# An antibody Fv against a DUF4189 protein

The target is a DUF4189 domain-containing protein from Stenotrophomonas maltophilia. Its site consists of one face of a helix, together with neighboring strands and loops. The binder is an antibody Fv of 231 residues.

Target sequence: MSTGVWQRRWGAIAQDVSPREPGSYRPRGAAVSQKSKRVARSLAVDACRSDGGQKCEVWIAFRDQCVAIADPVGTLAPGATSVVRTAGSEVLARSGATRECREKLGQACEIAYSGCSLP

Starting VH and VL sequences: VH: QVQLKQSGAELVRPGASVKLSCKASGYNFLVHNINWLKKRPGQGLEWIARISPVFNKVYYNENFKDKATLTAEKSSSNVYMQLSSLTSEDSAVYFCARPLVDDDIDGYYGMDVWGTGTTVTVSS VL: DIVMTQSQKFMSTSGGDRVSITCKTSQNVESRVAWFQQKPGQSPKLLIYSASYRYTGVSDRFTGSGSGTEFIFTISYAQSEDLADYFCHQRYGPLSTFGAGTKLELK

Predicted starting complex, target first:
């Protein structure tokens, strides 16, 4: 166990993994700055369910980092997916997520969410 | 204790705007969405909109897109609804409510916690 | 928009009888329907969620059933405290809709 266990900060992102019509909205949830991984994951799933998710599962869990989600701009195309990235700062997470989203999809992307779980 | 505390009654003139508040307490504000609903005497409930505080994303009933604007203030655990260009049709009781989240059951959960309502009266 | 139809605007009871309220949806909403009770001057109260699950503290006289496009809410033994408005509600996608409501009155 690392020093400062009570200072470790966890985050998680969850999304609804149920089958959906192409281009339809996909519910998501997030929790940051939680003392435990289990709590962060549970809160993210609860937020996803509150957003209307039918089968919410944790997409990513992270510790002592920032996270960003990038969505393709204007896409309703089947198979288009969002990108999630973590980094040591919010600026780096946002820029990394946007860049990967643009590279993967070959189109413009925008940040849907960013947040930090830093000690 | 989980609560949604709504602002007090409003008496307003036609053409004005009003901003209603809904303060959440007793739970993690970012976890639950907040719905806003309209109830007129002798009529059913109308769903106005829902806000996701963590994403600051709002889903509007098309009939209310030009009438209502929802915002969230994370630091105070408040959700606000501004109603613009008021007419007598906007006189109603407005409720905020949060969706039920049940750890043991997947699927839709209803709305388990409701504010007590804010009465808006638009005098002609 | 998903339309929720409660065909009866009013229903009457003599007390002690079984009351059933039907809610039909314009498209398949699986089991994503809830039932609410509202008395004059009060906030709505959740009775049934996910079509058939009773919310905590709700009397077992209240039941819900159905899936897809037709849902039934039943009071097995109506009492004077049950005189209220009853609404079905769906949240299949990102948008919600309510039925117009059914007022239960004393005959």
């Amino acid at each position: 166990m690392s020093t400062g266990v009570w200072q470790r900060r966890w985050g998680a992102i969850a999304q609804d993994v149920s089958p959906r019509e192409p281009g339809s909205y996909r519910p998501r949830g997030a929790a940051v700055s939680q003392k435990s991984k289990r709590v962060a994951r549970s809160l993210a799933v609860d937020a996803c369910r509150s957003d209307g998710g039918q089968k919410c599962e944790v997409w990513i869990a992270f510790r002592d980092q920032c996270v960003a989600i990038a969505d393709p701009v204007g896409t309703l195309a089947p198979g288009a997916t969002s990108v999630v990235r973590t980094a040591g700062s919010e600026v780096l997470a946002r820029s990394g997520a946007t860049r990967e989203c643009r590279e993967k999809l070959g189109q413009a992307c925008e940040i849907a969410y960013s947040g930090c779980s830093l000690p | 204790q989980v609560q949604l505390k709504q602002s007090g009654a409003e008496l307003v003139r036609p053409g004005a705007s009003v901003k209603l508040s809904c303060k959440a307490s007793g739970y993690n504000f970012l976890v639950h969405n907040i719905n806003w609903l309209k109830k007129r005497p002798g009529q059913g409930l109308e769903w106005i909109a829902r806000i996701s505080p963590v994403f600051n994303k709002v889903y509007y009933n098309e009939n209310f897109k030009d009438k209502a604007t929802l915002t969230a203030e994370k630091s105070s655990s408040n959700v606000y609804m501004q109603l613009s260009s008021l007419t007598s049709e906007d006189s109603a009781v407005y409720f905020c409510a949060r969706p039920l989240v049940d750890d043991d059951i997947d699927g839709y959960y209803g709305m388990d916690v409701w504010g007590t309502g804010t009465t808006v009266t638009v005098s002609s | 928009d998903i339309v929720m139809t409660q065909s009866q605007k009013f229903m009457s009871t003599s007390g002690g009888d079984r009351v059933s309220i039907t809610c039909k949806t314009s498209q398949n909403v699986e089991s994503r329907v809830a039932w609410f009770q509202q008395k004059p001057g009060q906030s709505p109260k959740l009775l049934i969620y996910s079509a058939s699950y009773r919310y905590t503290g709700v009397s077992d006289r209240f039941t819900g059933s159905g899936s897809g496009t037709e849902f039934i809410f039943t009071i097995s033994y109506a009492q004077s405290e049950d005189l209220a408005d009853y609404f079905c509600h769906q949240r299949y996608g990102p948008l919600s809709t309510f039925g117009a409501g059914t007022k239960l009155e004393l005959k």

Numbering is sequential along each chain and follows no antibody scheme. Binder residues are marked VH or VL, and unmarked residues belong to the target. All structures and binding outcomes here are computational estimates, and none has been measured.

The target helix presents Ser42, Leu43, Asp46, Ala47, Arg49, Ser50 and Asp51. The strands contribute Arg28, Gly29, Ala30, Ala112 and Tyr113, and the loops add Tyr25, Gly52 and Gln54. In the starting design, VH covers the helix and strands, while VL meets the end of the helix and the loops. This design is the first running best.

## Trial 1. VH Asp102 and VH Tyr109

If proline is engineered in place of VH Asp102 and asparagine in place of VH Tyr109, the target is predicted to find the binder a far looser partner. Beforehand, VH Asp102 only grazes Arg49, and VH Tyr109 has no lasting contact with the target. The variant cannot be placed reliably, so its contacts are unknown. Proline restricts the backbone and asparagine removes an aromatic ring, so either could disturb the shape of CDR-H3. Neither change is kept.

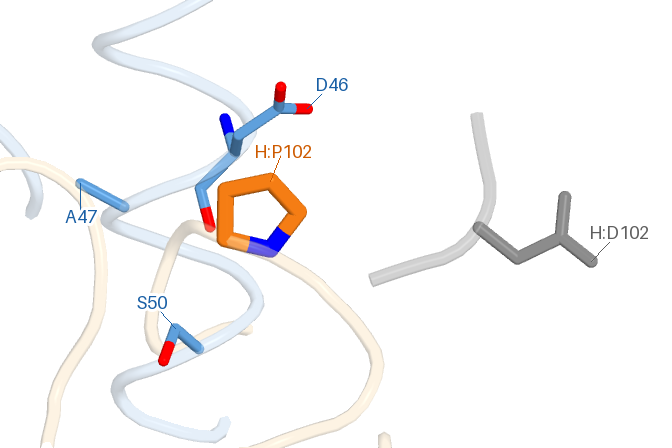
Proline in place of VH Asp102, overlaid on the earlier pose, with the old side chain gray, the new one orange, and target Asp46, Ala47 and Ser50 blue. Throughout, dashed lines are the polar contacts of just the one model drawn; only those that persist from model to model count as bonds in the text.

## Trial 2. VH Phe55 and VH Asp104

With methionine in place of VH Phe55 and asparagine in place of VH Asp104, predicted affinity stands far above that of the running best. The phenylalanine, in CDR-H2, lies against Arg28, Gly29, Ala30 and Tyr113, and methionine keeps all of these but Ala30. VH residue 104 makes no steady contact in either form. Elsewhere, VH Tyr59 gains packing and a hydrogen bond with Asp51.

Flexible methionine may let CDR-H2 settle more comfortably, while asparagine removes a negative charge from an acidic loop. The trial cannot separate these effects, and both changes are carried forward.

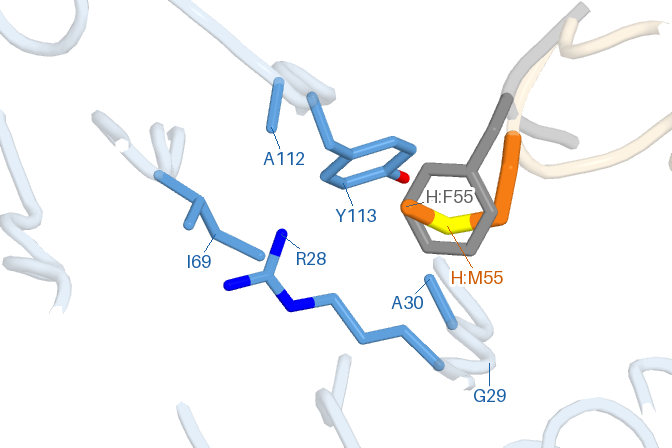
Methionine in place of VH Phe55, with target Arg28, Gly29, Ala30 and Tyr113.

## Trial 3. VH Met55 and VH Asp102

According to the structural model, leucine in place of VH Met55 together with tryptophan in place of VH Asp102 greatly decreases binding. Methionine rests on Arg28, Gly29 and Tyr113, and the aspartate brushes Arg49, but the variant has no dependable pose to compare. Branched leucine may fit the strands poorly, or bulky tryptophan may crowd CDR-H3. The running best stands.

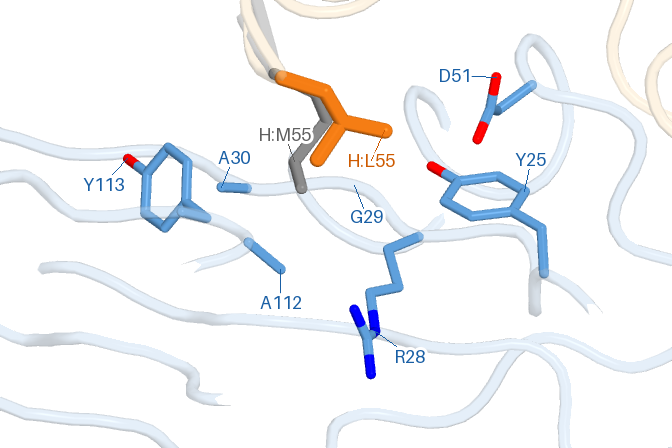
Leucine in place of VH Met55, overlaid on the earlier pose, with target Arg28, Gly29 and Tyr113.

## Trial 4. VH Asn28 and VH Arg50

Isoleucine in place of VH Asn28 and lysine in place of VH Arg50 are expected to leave the binder much less able to bind the target. The asparagine has only marginal contact with Leu43, whereas the arginine forms a salt bridge with Asp51. No trustworthy complex emerges for the variant. Lysine keeps the charge but lacks arginine's reach and its flat array of hydrogen-bond donors, which may matter here, though the isoleucine could also be responsible. Both changes are dropped.

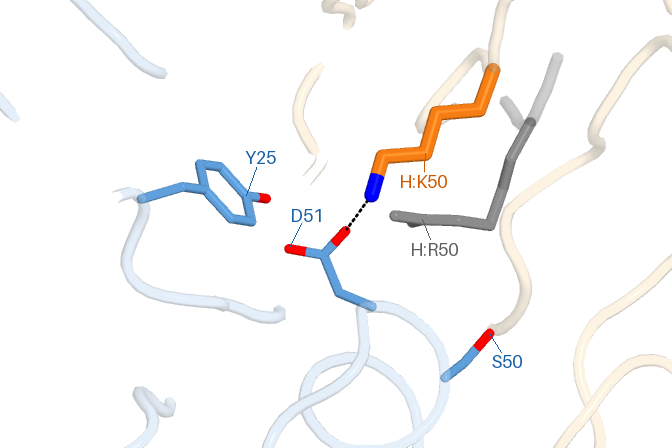
Lysine in place of VH Arg50, with target Tyr25, Ser50 and Asp51.

## Trial 5. VL Glu30

For glycine in place of VL Glu30, the computed verdict is binding about unchanged relative to the running best. The glutamate hydrogen-bonds to Gln54 in the starting design but only skims it in the running best, and glycine makes no steady contact. This side chain therefore seems to contribute little. Glutamate stays.

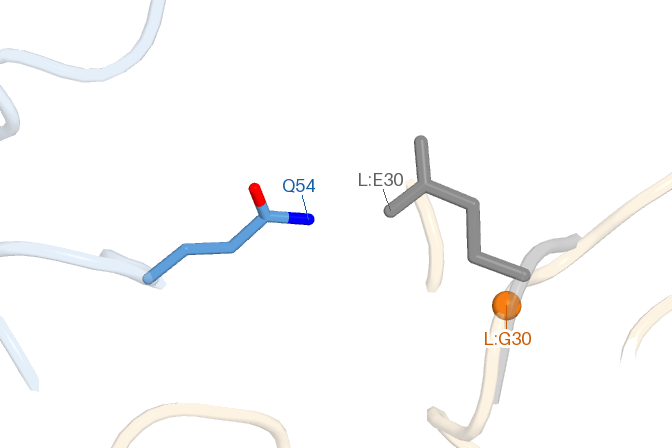
Glycine in place of VL Glu30, with target Gln54.

## Trial 6. VH Ser52 and VL Arg32

Alanine in place of both VH Ser52 and VL Arg32 yields a far looser binder in the prediction. VH residue 52 lightly touches Asp51 either way. VL Arg32 packs against Gln54 and hydrogen-bonds to it, and alanine does neither. VH Tyr59 also loses its hold on Asp51.

New contacts do not make up the difference: VH Val31 meets Ala47, and VH Asn33 hydrogen-bonds to Asp51 and the Ser50 backbone. Loss of the long arginine is a plausible cause, although it is not tested alone. Neither alanine is kept.

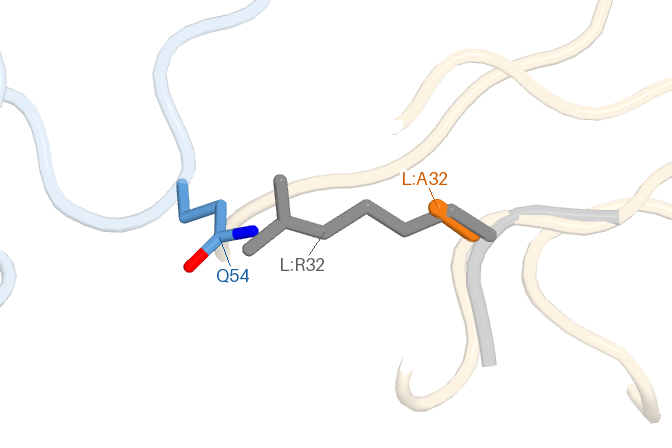
Alanine in place of VL Arg32, with target Gln54.

## Trial 7. VH Asp103

If arginine is put in place of VH Asp103, the target is predicted to find the binder a tighter partner. The aspartate forms a salt bridge and a backbone hydrogen bond with Arg49, but it also sits close to the like charge of Asp46. Arginine lies along Asp46, forms a salt bridge with it and hydrogen-bonds to Ser42. Turning repulsion into attraction apparently outweighs giving up the bridge to Arg49. The change joins the running best.

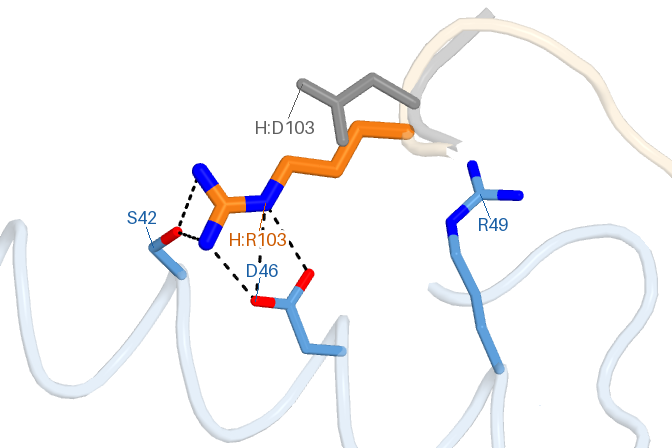
Arginine in place of VH Asp103, with target Ser42, Asp46 and Arg49.

## Trial 8. VH Val54 and VH Ile105

With isoleucine in place of VH Val54 and threonine in place of VH Ile105, modelled affinity stands below that of the running best. At VH position 54, the larger side chain meets Ala30 as valine does and finds no new partner. At VH position 105, a backbone hydrogen bond to Arg49 fades to a glancing contact. VH Tyr59 also loses its packing and hydrogen bond with Asp51. Either change could shift a loop enough to cost these contacts, and both are set aside.

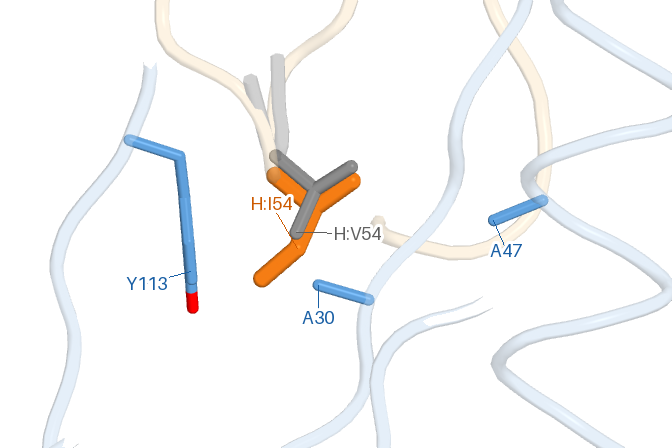
Isoleucine in place of VH Val54, with target Ala30, Ala47 and Tyr113.

## Trial 9. VH Asn33

According to the structural model, serine in place of VH Asn33 decreases binding. Both residues make a backbone hydrogen bond to Ser50, but only asparagine also packs against it. The hydrogen bond from VL Arg32 to Gln54 disappears as well. Serine is probably too short to fill the space beside the helix, and asparagine is retained.

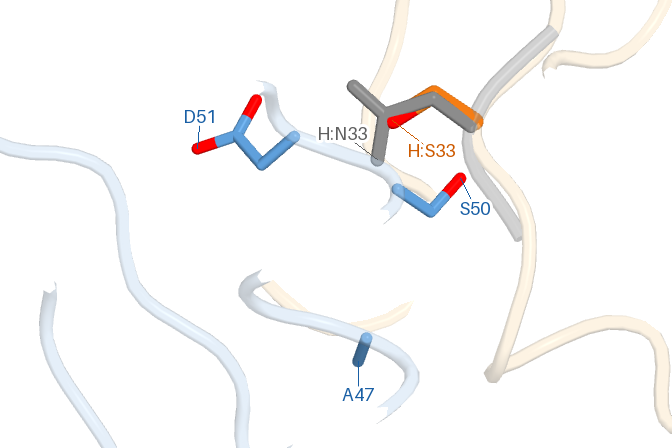
Serine in place of VH Asn33, with target Ala47, Ser50 and Asp51.

## Trial 10. VH Met55

Serine in place of VH Met55 is expected to leave the binder far less able to bind the target. Methionine lies against Arg28 and Tyr113 in the running best, and with serine the model finds no convincing arrangement. This single change isolates the position. A small hydroxyl side chain presumably cannot cover the tyrosine ring and arginine stem as methionine or phenylalanine can. Methionine stays.

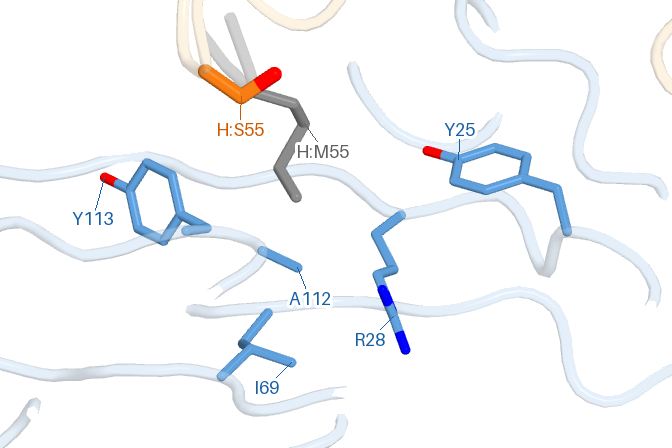
Serine in place of VH Met55, with target Tyr25, Arg28 and Tyr113.

## Trial 11. VH Pro99

For aspartate in place of VH Pro99, the prediction is binding roughly level with the running best. Proline sits against Ser50, which aspartate scarcely reaches. The salt bridge from VH Arg50 to Asp51 is lost, while hydrogen bonds appear from VH Asn33 to Asp51 and from VL Arg32 to the Gly52 backbone. Gains and losses may cancel, which suggests that the bridge can be compensated for. The change is not adopted.

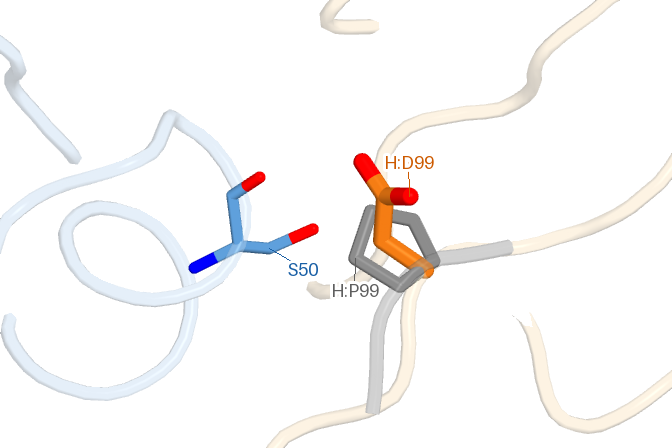
Aspartate in place of VH Pro99, with target Ser50.

## Trial 12. VH Lys57 and VL Arg32

Serine in place of VH Lys57 and threonine in place of VL Arg32, applied together, yield what is computed to be a looser binder. VH residue 57 only brushes Tyr25 before and after. Threonine keeps just a faint touch on Gln54, where arginine packs and hydrogen-bonds. VH Tyr59 lets go of Asp51, although VH Asn33 gains a hydrogen bond to it. As in trial 6, shortening VL Arg32 may be to blame, but a second change clouds the inference. The running best stands.

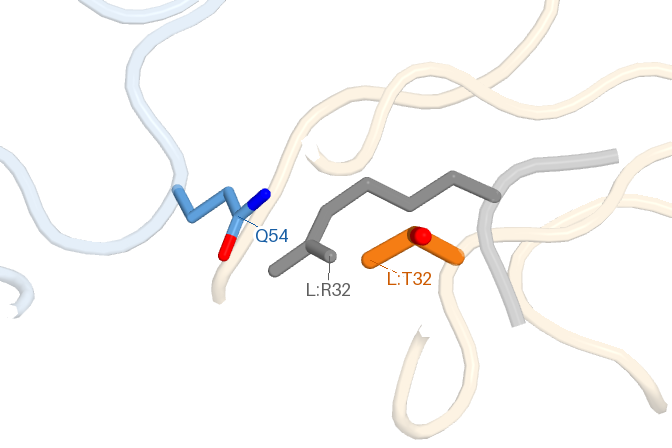
Threonine in place of VL Arg32, with target Gln54.

## Trial 13. VH Leu30 and VL Arg91

If the binder carries isoleucine in place of VH Leu30 and asparagine in place of VL Arg91, the target is predicted to find it a much looser partner. The leucine grazes Ala47, and the arginine grazes Ser50, Asp51 and Gly52. Neither replacement holds a steady contact, and VH Tyr59 stops packing against Asp51. These modest losses do not readily explain so large a drop. Neither change is kept.

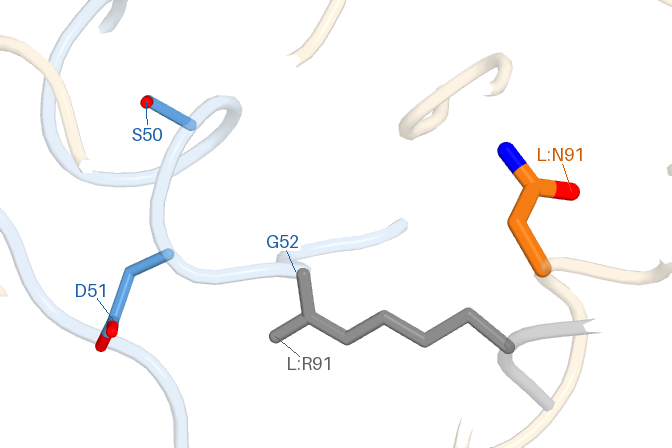
Asparagine in place of VL Arg91, with target Ser50, Asp51 and Gly52.

## Trial 14. VH Pro99

With valine in place of VH Pro99, predicted affinity stands above that of the running best. Both residues rest against Ser50. Elsewhere, VH Val101 loses its packing with Arg49 and VL Arg32 its hydrogen bond to Gln54, so the contacts do not account for the gain. Valine may relax the base of CDR-H3 while preserving the packing that aspartate gives up in trial 11. The change is carried forward.

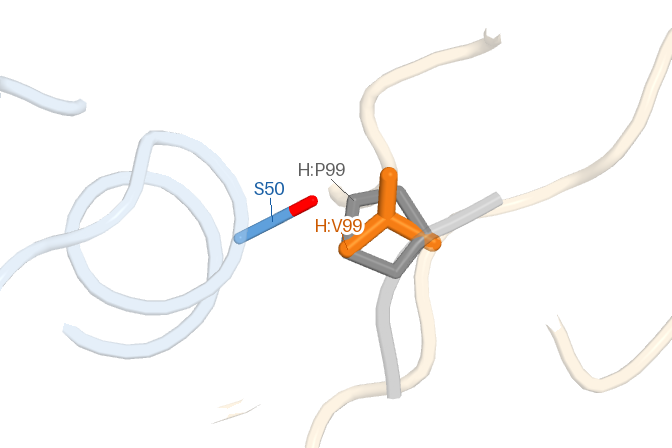
Valine in place of VH Pro99, with target Ser50.

## The final design

The overall best is the design from trial 14, predicted to bind far better than the start. It has methionine in place of VH Phe55, valine in place of VH Pro99, arginine in place of VH Asp103 and asparagine in place of VH Asp104.

Final VH and VL sequences: VH: QVQLKQSGAELVRPGASVKLSCKASGYNFLVHNINWLKKRPGQGLEWIARISPVMNKVYYNENFKDKATLTAEKSSSNVYMQLSSLTSEDSAVYFCARVLVDRNIDGYYGMDVWGTGTTVTVSS VL: DIVMTQSQKFMSTSGGDRVSITCKTSQNVESRVAWFQQKPGQSPKLLIYSASYRYTGVSDRFTGSGSGTEFIFTISYAQSEDLADYFCHQRYGPLSTFGAGTKLELK

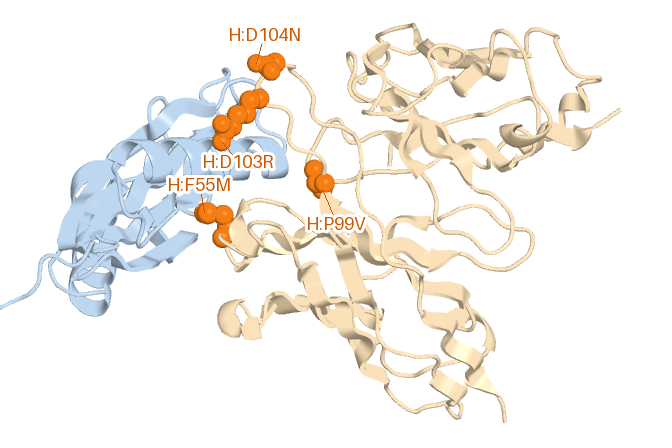
The whole final complex, with the target pale blue, the binder pale orange and the side chains that differ from the start as orange spheres.

## What this target wants from a binder

Along the helix, the predictions favor a long, positive side chain at VH position 103 to pair with Asp46 and reach Ser42. Around Ser50 they favor close packing, with valine at VH position 99 and asparagine over serine at VH position 33. VH Arg50 and VH Tyr59 supply charge and hydrogen bonding to Asp51. In the final model, VH Val31, VH Val101 and VH Tyr108 cover more of the helix, though none is varied.

On the strands, the predictions favor a sizable nonpolar side chain at VH position 55, with methionine in the best design. At the end of the helix they favor keeping VL Arg32 and VL Arg91, on the evidence of paired changes only, while VL Glu30 appears dispensable.

They argue most directly against an acidic residue at VH position 103 and against serine at VH position 33 or 55. Less certainly, they discourage replacing VH Arg50 or putting proline or tryptophan at VH position 102. Sparse contact with the target is no assurance that a binder residue can be changed freely.